The target is a bacterial protein of the glyoxalase/bleomycin resistance protein/dioxygenase family. Its site is a largely helical surface with an adjoining strand and loops, and the binder is a 76-residue minibinder.

Target sequence: MNIAMHFEIPVTDMTRAIGFYSRVFGITFERAEIDGNEMALFPLSEGGEGCSGALVRGETYVPSLDGTRIYLAVADIEQVMASALLAGAQRLYPVTRVGDTIRVAEFQDPEGNRIALQETARR

Starting binder sequence: MSESEKKVAEMEALAEKIVEAAREAGLEATSKISAVPVYDPITGERYLPHIVYLTFRDPKTGEYSDAVLGYEEKLN

Co-folded model of the target and the binder:
């Protein structure tokens, strides 16, 4: 079992954040409020690999380039990176091969977070 | 030919010229072309972003760089 169970991406403008992540990743969010914090939930696939997470707006949720990096799984890292840049993200690390089956990239989202992407080739 | 088809063709032609110029300058260069439909749940609009992602690698240093070209077609 992988130890990560949930991730959270802090946002300051939930409408802007939902628009960005929906366009870039082609996903639909479910809105919620938990313990006074505004949430937009990433889709959760039963039996899928990895974990899901949320966009979160709340007093203690502060976007930053620093700290922990979350690598989001993507099937086509070049397409996702290009979509992100066109939607207003800033490139931080271009699509780069880092192993036989792994490519990574990083962008700063419009909220101010450093977001990483990972594409792993199928076997 | 529709206006969006003309813009996509122009974008693809530009991408080819950029890749050629980069290779002539000694870089490794590739392009990836995609068009993936997107739905915006805030506005209710549907889009077809036509995207070219360009990747360059300097073989002397191993360093990567990139560029992106895009044209967003509304489908509503």

On the target, one helical stretch of the site spans Thr15 to Arg23 and another Glu78 to Leu86, with Arg91 on a strand and Asp76 and Pro94 in loops. All structures and binding effects described here are predicted by computation, and none has been measured. Each step edits the working design, meaning the best binder so far, and is compared with it.

## Step 1: positions 40 and 53

The edits are aspartate 40 to alanine, on the binder's second strand, and tyrosine 53 to phenylalanine, on its third. The starting design has no reliable pose, so its contacts are unknown. The variant is inferior by the score and is dropped. Its placement is also uncertain, leaving no structural explanation.

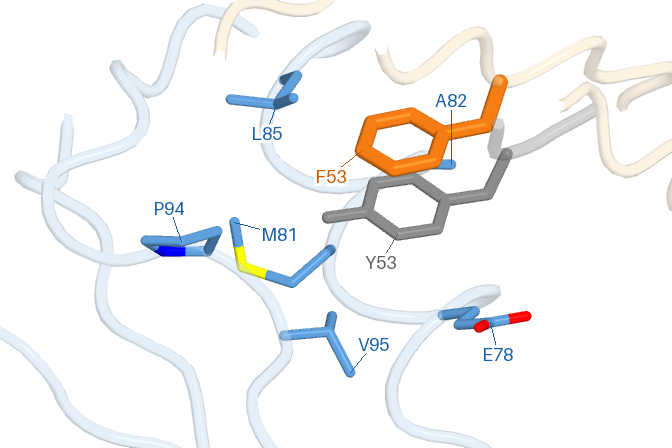
Tyrosine 53 to phenylalanine, with the old side chain gray, the new one orange and target residues, including Glu78, Met81, Ala82 and Leu85, blue. Dashes in these pictures mark polar contacts in a single prediction; a bond that most other predictions lack is treated as absent in the text.

## Step 2: position 42

Isoleucine 42 to valine shortens a loop residue with no established partners. By the score the two designs are about level, and Ile42 stays. Val42 rests against the target's Thr15, and the similarity of these branched, nonpolar side chains may explain the tie.

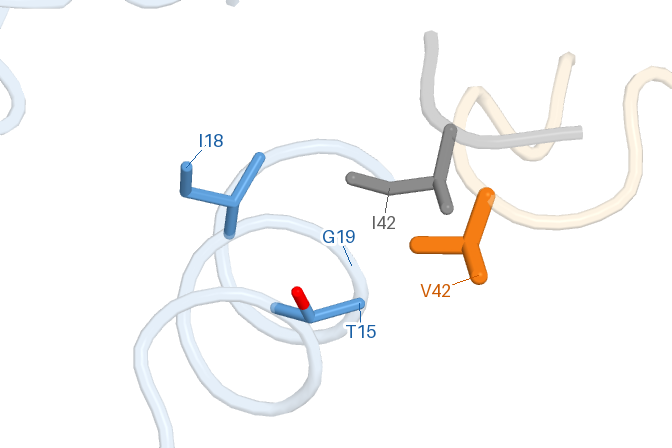
Isoleucine 42 to valine, beside target Thr15, Ile18 and Gly19.

## Step 3: positions 53 and 66

Tyrosine 53 to lysine adds a positive charge, while aspartate 66 to valine removes a negative one from the fourth strand. Neither old residue has known contacts. The pair proves inferior by the score and is discarded. Without a dependable pose, its effect cannot be traced.

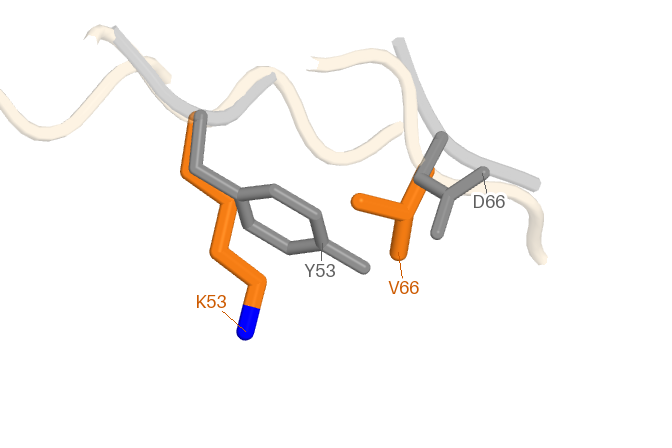
Tyrosine 53 to lysine and aspartate 66 to valine, with the old binder laid onto the new pose and no target residue near enough to draw.

## Step 4: positions 53 and 64

Tyrosine 53 to phenylalanine now accompanies tyrosine 64 to aspartate, on the fourth strand. What either tyrosine touches is unresolved. By the score this variant is inferior, so the working design stands. It loses a hydroxyl and trades a ring for a short acid, but no trustworthy pose shows which matters.

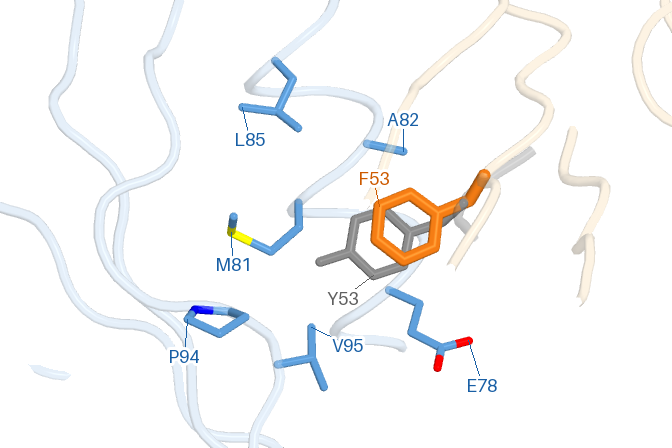
Tyrosine 53 to phenylalanine, near target Glu78, Met81, Ala82 and Leu85.

## Step 5: positions 51 and 64

Isoleucine 51 to phenylalanine enlarges a third-strand residue, and tyrosine 64 to glutamate replaces a ring with a flexible acid, both at positions without defined contacts. The result is inferior by the score, and neither edit is kept. The binder's position remains too uncertain to say why.

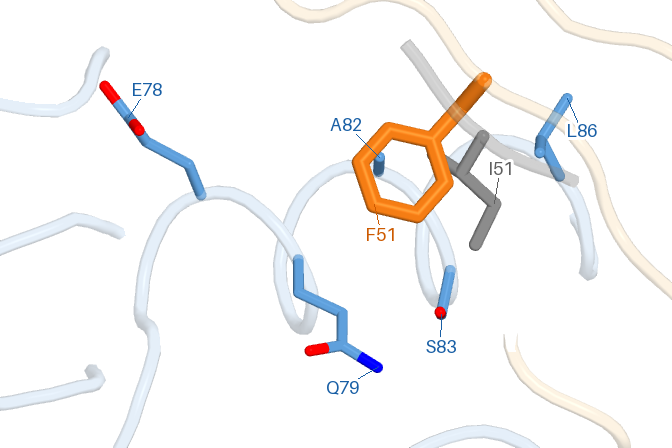
Isoleucine 51 to phenylalanine, with target Glu78, Gln79, Ala82, Ser83 and Leu86.

## Step 6: positions 53 and 65

This step combines tyrosine 53 to isoleucine with serine 65 to alanine, on the fourth strand. The old residues have no assignable partners. Inferior by the score, the variant is set aside. Both edits remove a hydroxyl, but there is no settled interface against which to interpret that.

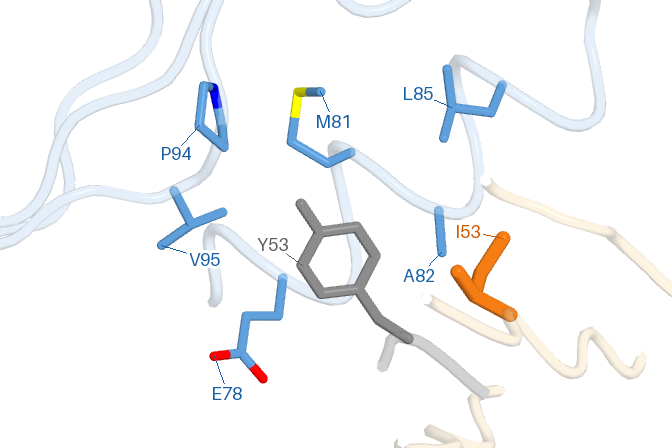
Tyrosine 53 to isoleucine, near target Glu78, Met81, Ala82 and Leu85.

## Step 7: positions 64 and 69

Tyrosine 64 to serine and leucine 69 to valine shrink two fourth-strand residues whose contacts are unknown. Together they are inferior by the score, and the starting design continues. Again the pose is too doubtful to supply a reason.

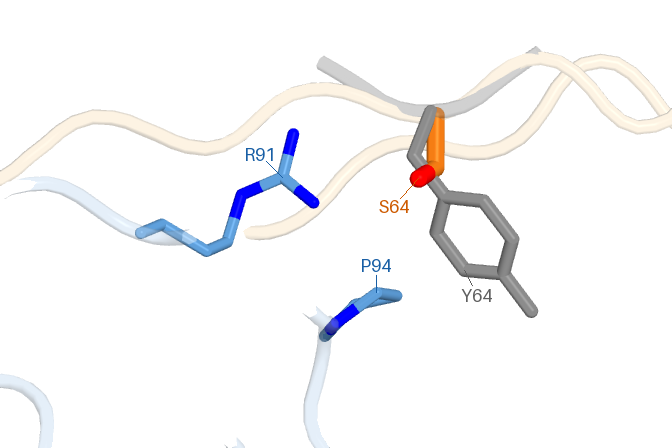
Tyrosine 64 to serine, near target Arg91 and Pro94, with the old binder laid onto the new pose.

## Step 8: positions 17 and 64

Lysine 17 to glutamate reverses a charge on the binder's first helix, and tyrosine 64 to phenylalanine removes a hydroxyl. Neither old residue has established contacts. The variant is superior by the score and becomes the working design.

Phe64 lies against the target's Arg91 and Pro94, while Glu17 makes no lasting contact. A nonpolar ring plausibly suits proline and the hydrocarbon part of arginine, though the edits arrive together and neither can take sole credit.

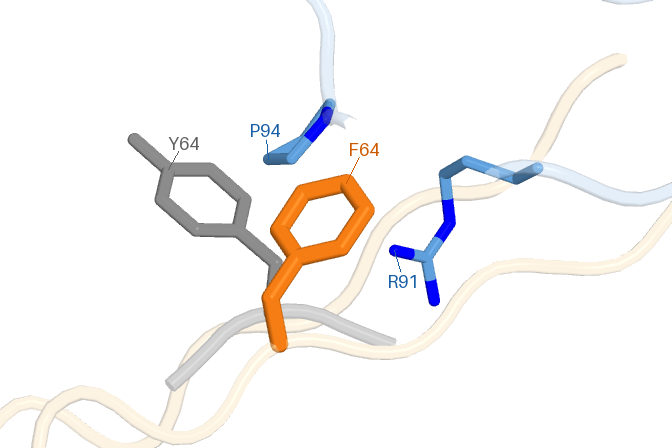
Tyrosine 64 to phenylalanine, beside target Arg91 and Pro94, with the old binder laid onto the new pose.

## Step 9: position 53

The single edit is tyrosine 53 to leucine. In the working design, Tyr53 sits against the target's Glu78, Met81, Ala82 and Leu85. Leucine is far inferior by the score and is rejected. The binder no longer has a reliable pose, suggesting that this helical patch needs tyrosine's particular combination of a broad ring and a polar tip.

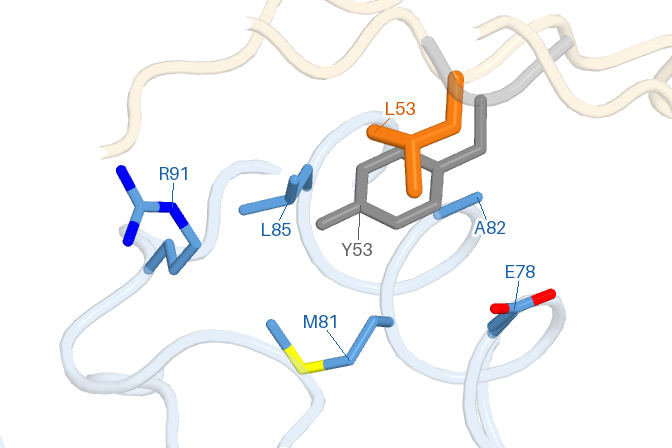
Tyrosine 53 to leucine, with target Glu78, Met81, Ala82, Leu85 and Arg91.

## Step 10: positions 36 and 53

Valine 36 to histidine changes a loop residue touching target Gln79, and tyrosine 53 to phenylalanine alters the ring lying between target Glu78 and Leu85. By the score the pair is far inferior, and both edits are dropped. Placement becomes uncertain. The tyrosine hydroxyl may matter, but the bulkier, more polar histidine could equally be responsible.

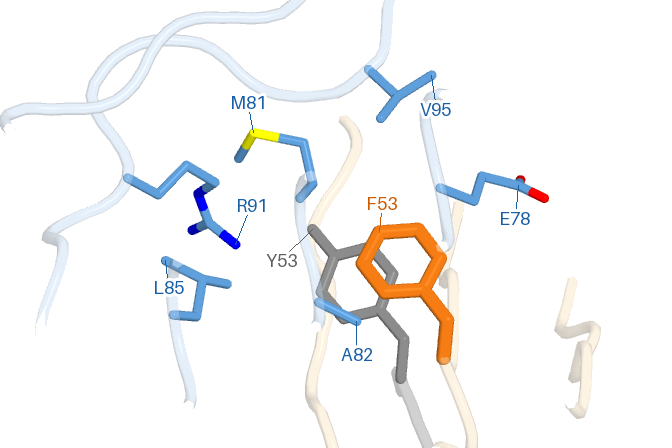
Tyrosine 53 to phenylalanine, near target Glu78, Met81, Ala82, Leu85 and Arg91.

## Step 11: positions 36 and 64

Valine 36 to asparagine comes with phenylalanine 64 to tyrosine. Val36 touches target Gln79, and Phe64 meets target Arg91 and Pro94. The variant is far inferior by the score and is not kept. It lacks a dependable pose, as the starting design with Tyr64 does. That fits a preference for phenylalanine, although the polar edit at 36 clouds the comparison.

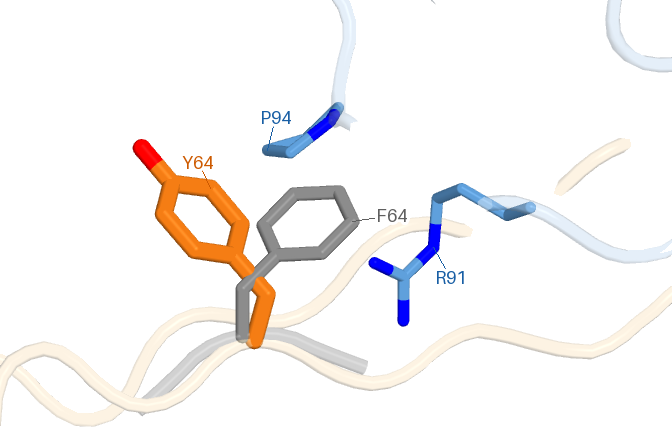
Phenylalanine 64 to tyrosine, near target Arg91 and Pro94, with the variant laid onto the earlier design's pose.

## Step 12: positions 53 and 65

The edits are tyrosine 53 to alanine and serine 65 to alanine. Tyr53 covers the target helix around Met81 and Ala82, whereas Ser65 only grazes target Arg91. Far inferior by the score, this variant is discarded. No clear pose survives. Losing the ring is the likelier cause given step 9, but the serine edit is not tested alone.

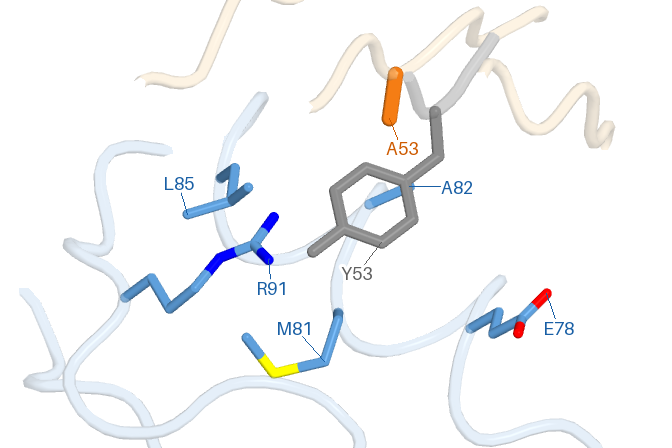
Tyrosine 53 to alanine, with target Glu78, Met81, Ala82, Leu85 and Arg91.

## Step 13: positions 34 and 64

Serine 34 to threonine adds a methyl group where the first strand meets target Gln79. Phenylalanine 64 to leucine replaces the ring against target Arg91 and Pro94. The combination is far inferior by the score, so the working design stays. The new contacts cannot be resolved; crowding at 34 or loss of a flat surface at 64 could be at fault.

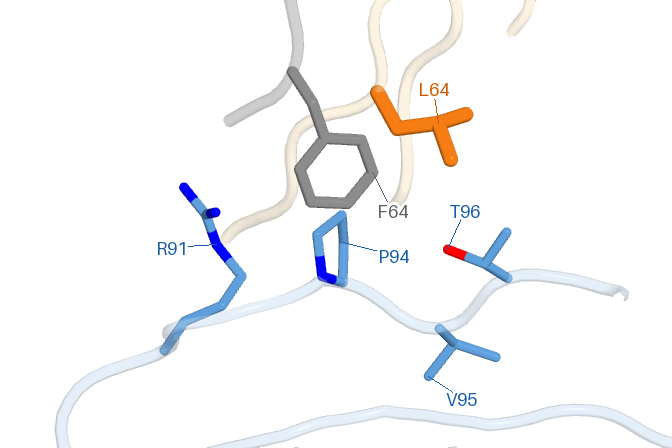
Phenylalanine 64 to leucine, near target Arg91, Pro94, Val95 and Thr96.

## Step 14: position 39

Tyrosine 39 to asparagine changes a second-strand residue with no persistent target contact. By the score it is superior, and Asn39 joins the working design. Asparagine makes no steady contact either, but binder Tyr47 gains a hydrogen bond to target Arg23. The benefit may be indirect, perhaps through a shift in the neighboring backbone.

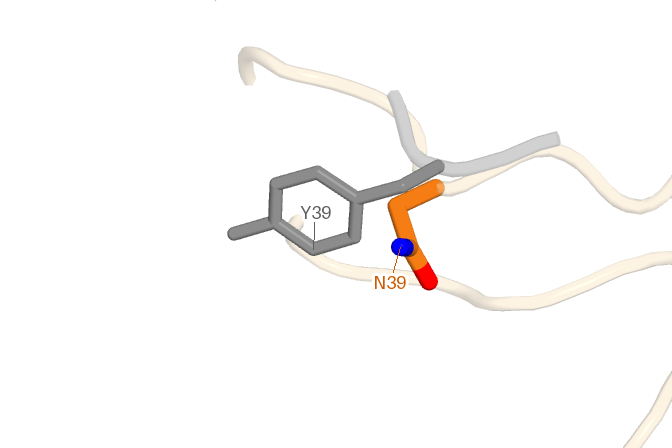
Tyrosine 39 to asparagine, with no target residue close enough to draw.

## Step 15: positions 34 and 66

Serine 34 to arginine is paired with aspartate 66 to glycine. Ser34 touches target Gln79, while Asp66 lies against target Arg91 and forms a salt bridge with it. The outcome is far inferior by the score, and neither edit is retained. The pose becomes unreliable. Glycine removes the charge pairing and may loosen the strand, while arginine may be too large at 34.

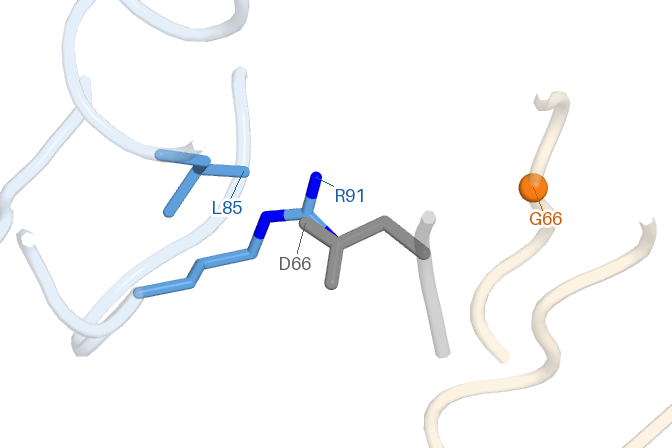
Aspartate 66 to glycine, beside target Leu85 and Arg91.

## Step 16: positions 4 and 70

Serine 4 to aspartate changes a first-helix residue with no steady target contact. Glycine 70 to tyrosine adds a side chain where the fourth strand just brushes target Leu86. The variant is far superior by the score, and both edits are carried forward.

Tyr70 presses against Leu86, while Asp4 has no regular partner. Elsewhere, binder Asp40 gains a salt bridge to target Arg23, and binder Tyr47 loses its hydrogen bond to that arginine. Binder Lys32 and Val68 give up their packing against target Glu78 and Leu86, respectively. Covering the leucine with a ring is a plausible source of the gain, but the two edits are not separated.

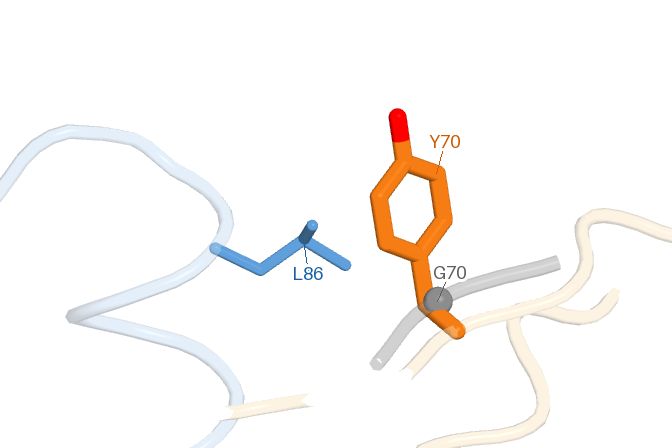
Glycine 70 to tyrosine, beside target Leu86.

## What the target wants

The best design overall comes from step 16 and carries Asp4, Glu17, Asn39, Phe64 and Tyr70. It is far superior to the start by the score, and its interface is predicted with confidence.

Final binder sequence: MSEDEKKVAEMEALAEEIVEAAREAGLEATSKISAVPVNDPITGERYLPHIVYLTFRDPKTGEFSDAVLYYEEKLN

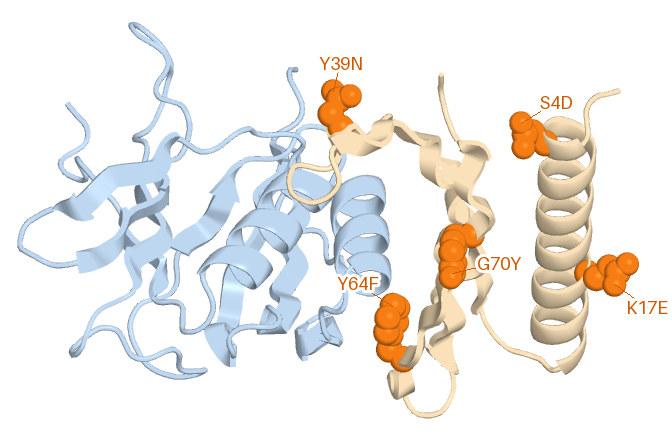
The whole final complex, with the target pale blue, the binder pale orange and side chains that differ from the start as orange spheres.

The predictions favor strands that lay aromatic and nonpolar side chains across the target helix from Glu78 to Leu86. Binder Tyr53 has the most direct support, since leucine alone is very costly there and every variant replacing it is inferior. Around it, binder Ile51 covers target Ala82 and Leu86, binder Val68 meets target Ala82 and Leu85, and binder Tyr70 adds a ring over Leu86.

At target Arg91 and Pro94, the favored arrangement is phenylalanine at binder position 64, with aspartate at 66 to pair with the arginine. The modelled interface has further complementary charges, binder Lys32 with target Asp76 and Glu78, and binder Asp40 with target Arg23. The binder's compact Ser34 and Val36 meet target Gln79, while its nonpolar Val38, Pro41 and Ile42 rest along the target helix from Thr15 to Arg23. Valine appears tolerated at 42, at least in the starting design.

The predictions argue against replacing Tyr53. Less firmly, because the evidence comes from paired edits, they disfavor polar or nonaromatic residues at 64, losing the acid at 66, and larger or more polar side chains at 34 and 36. Positions without direct contacts also deserve attention, as the predicted gain from Asn39 shows.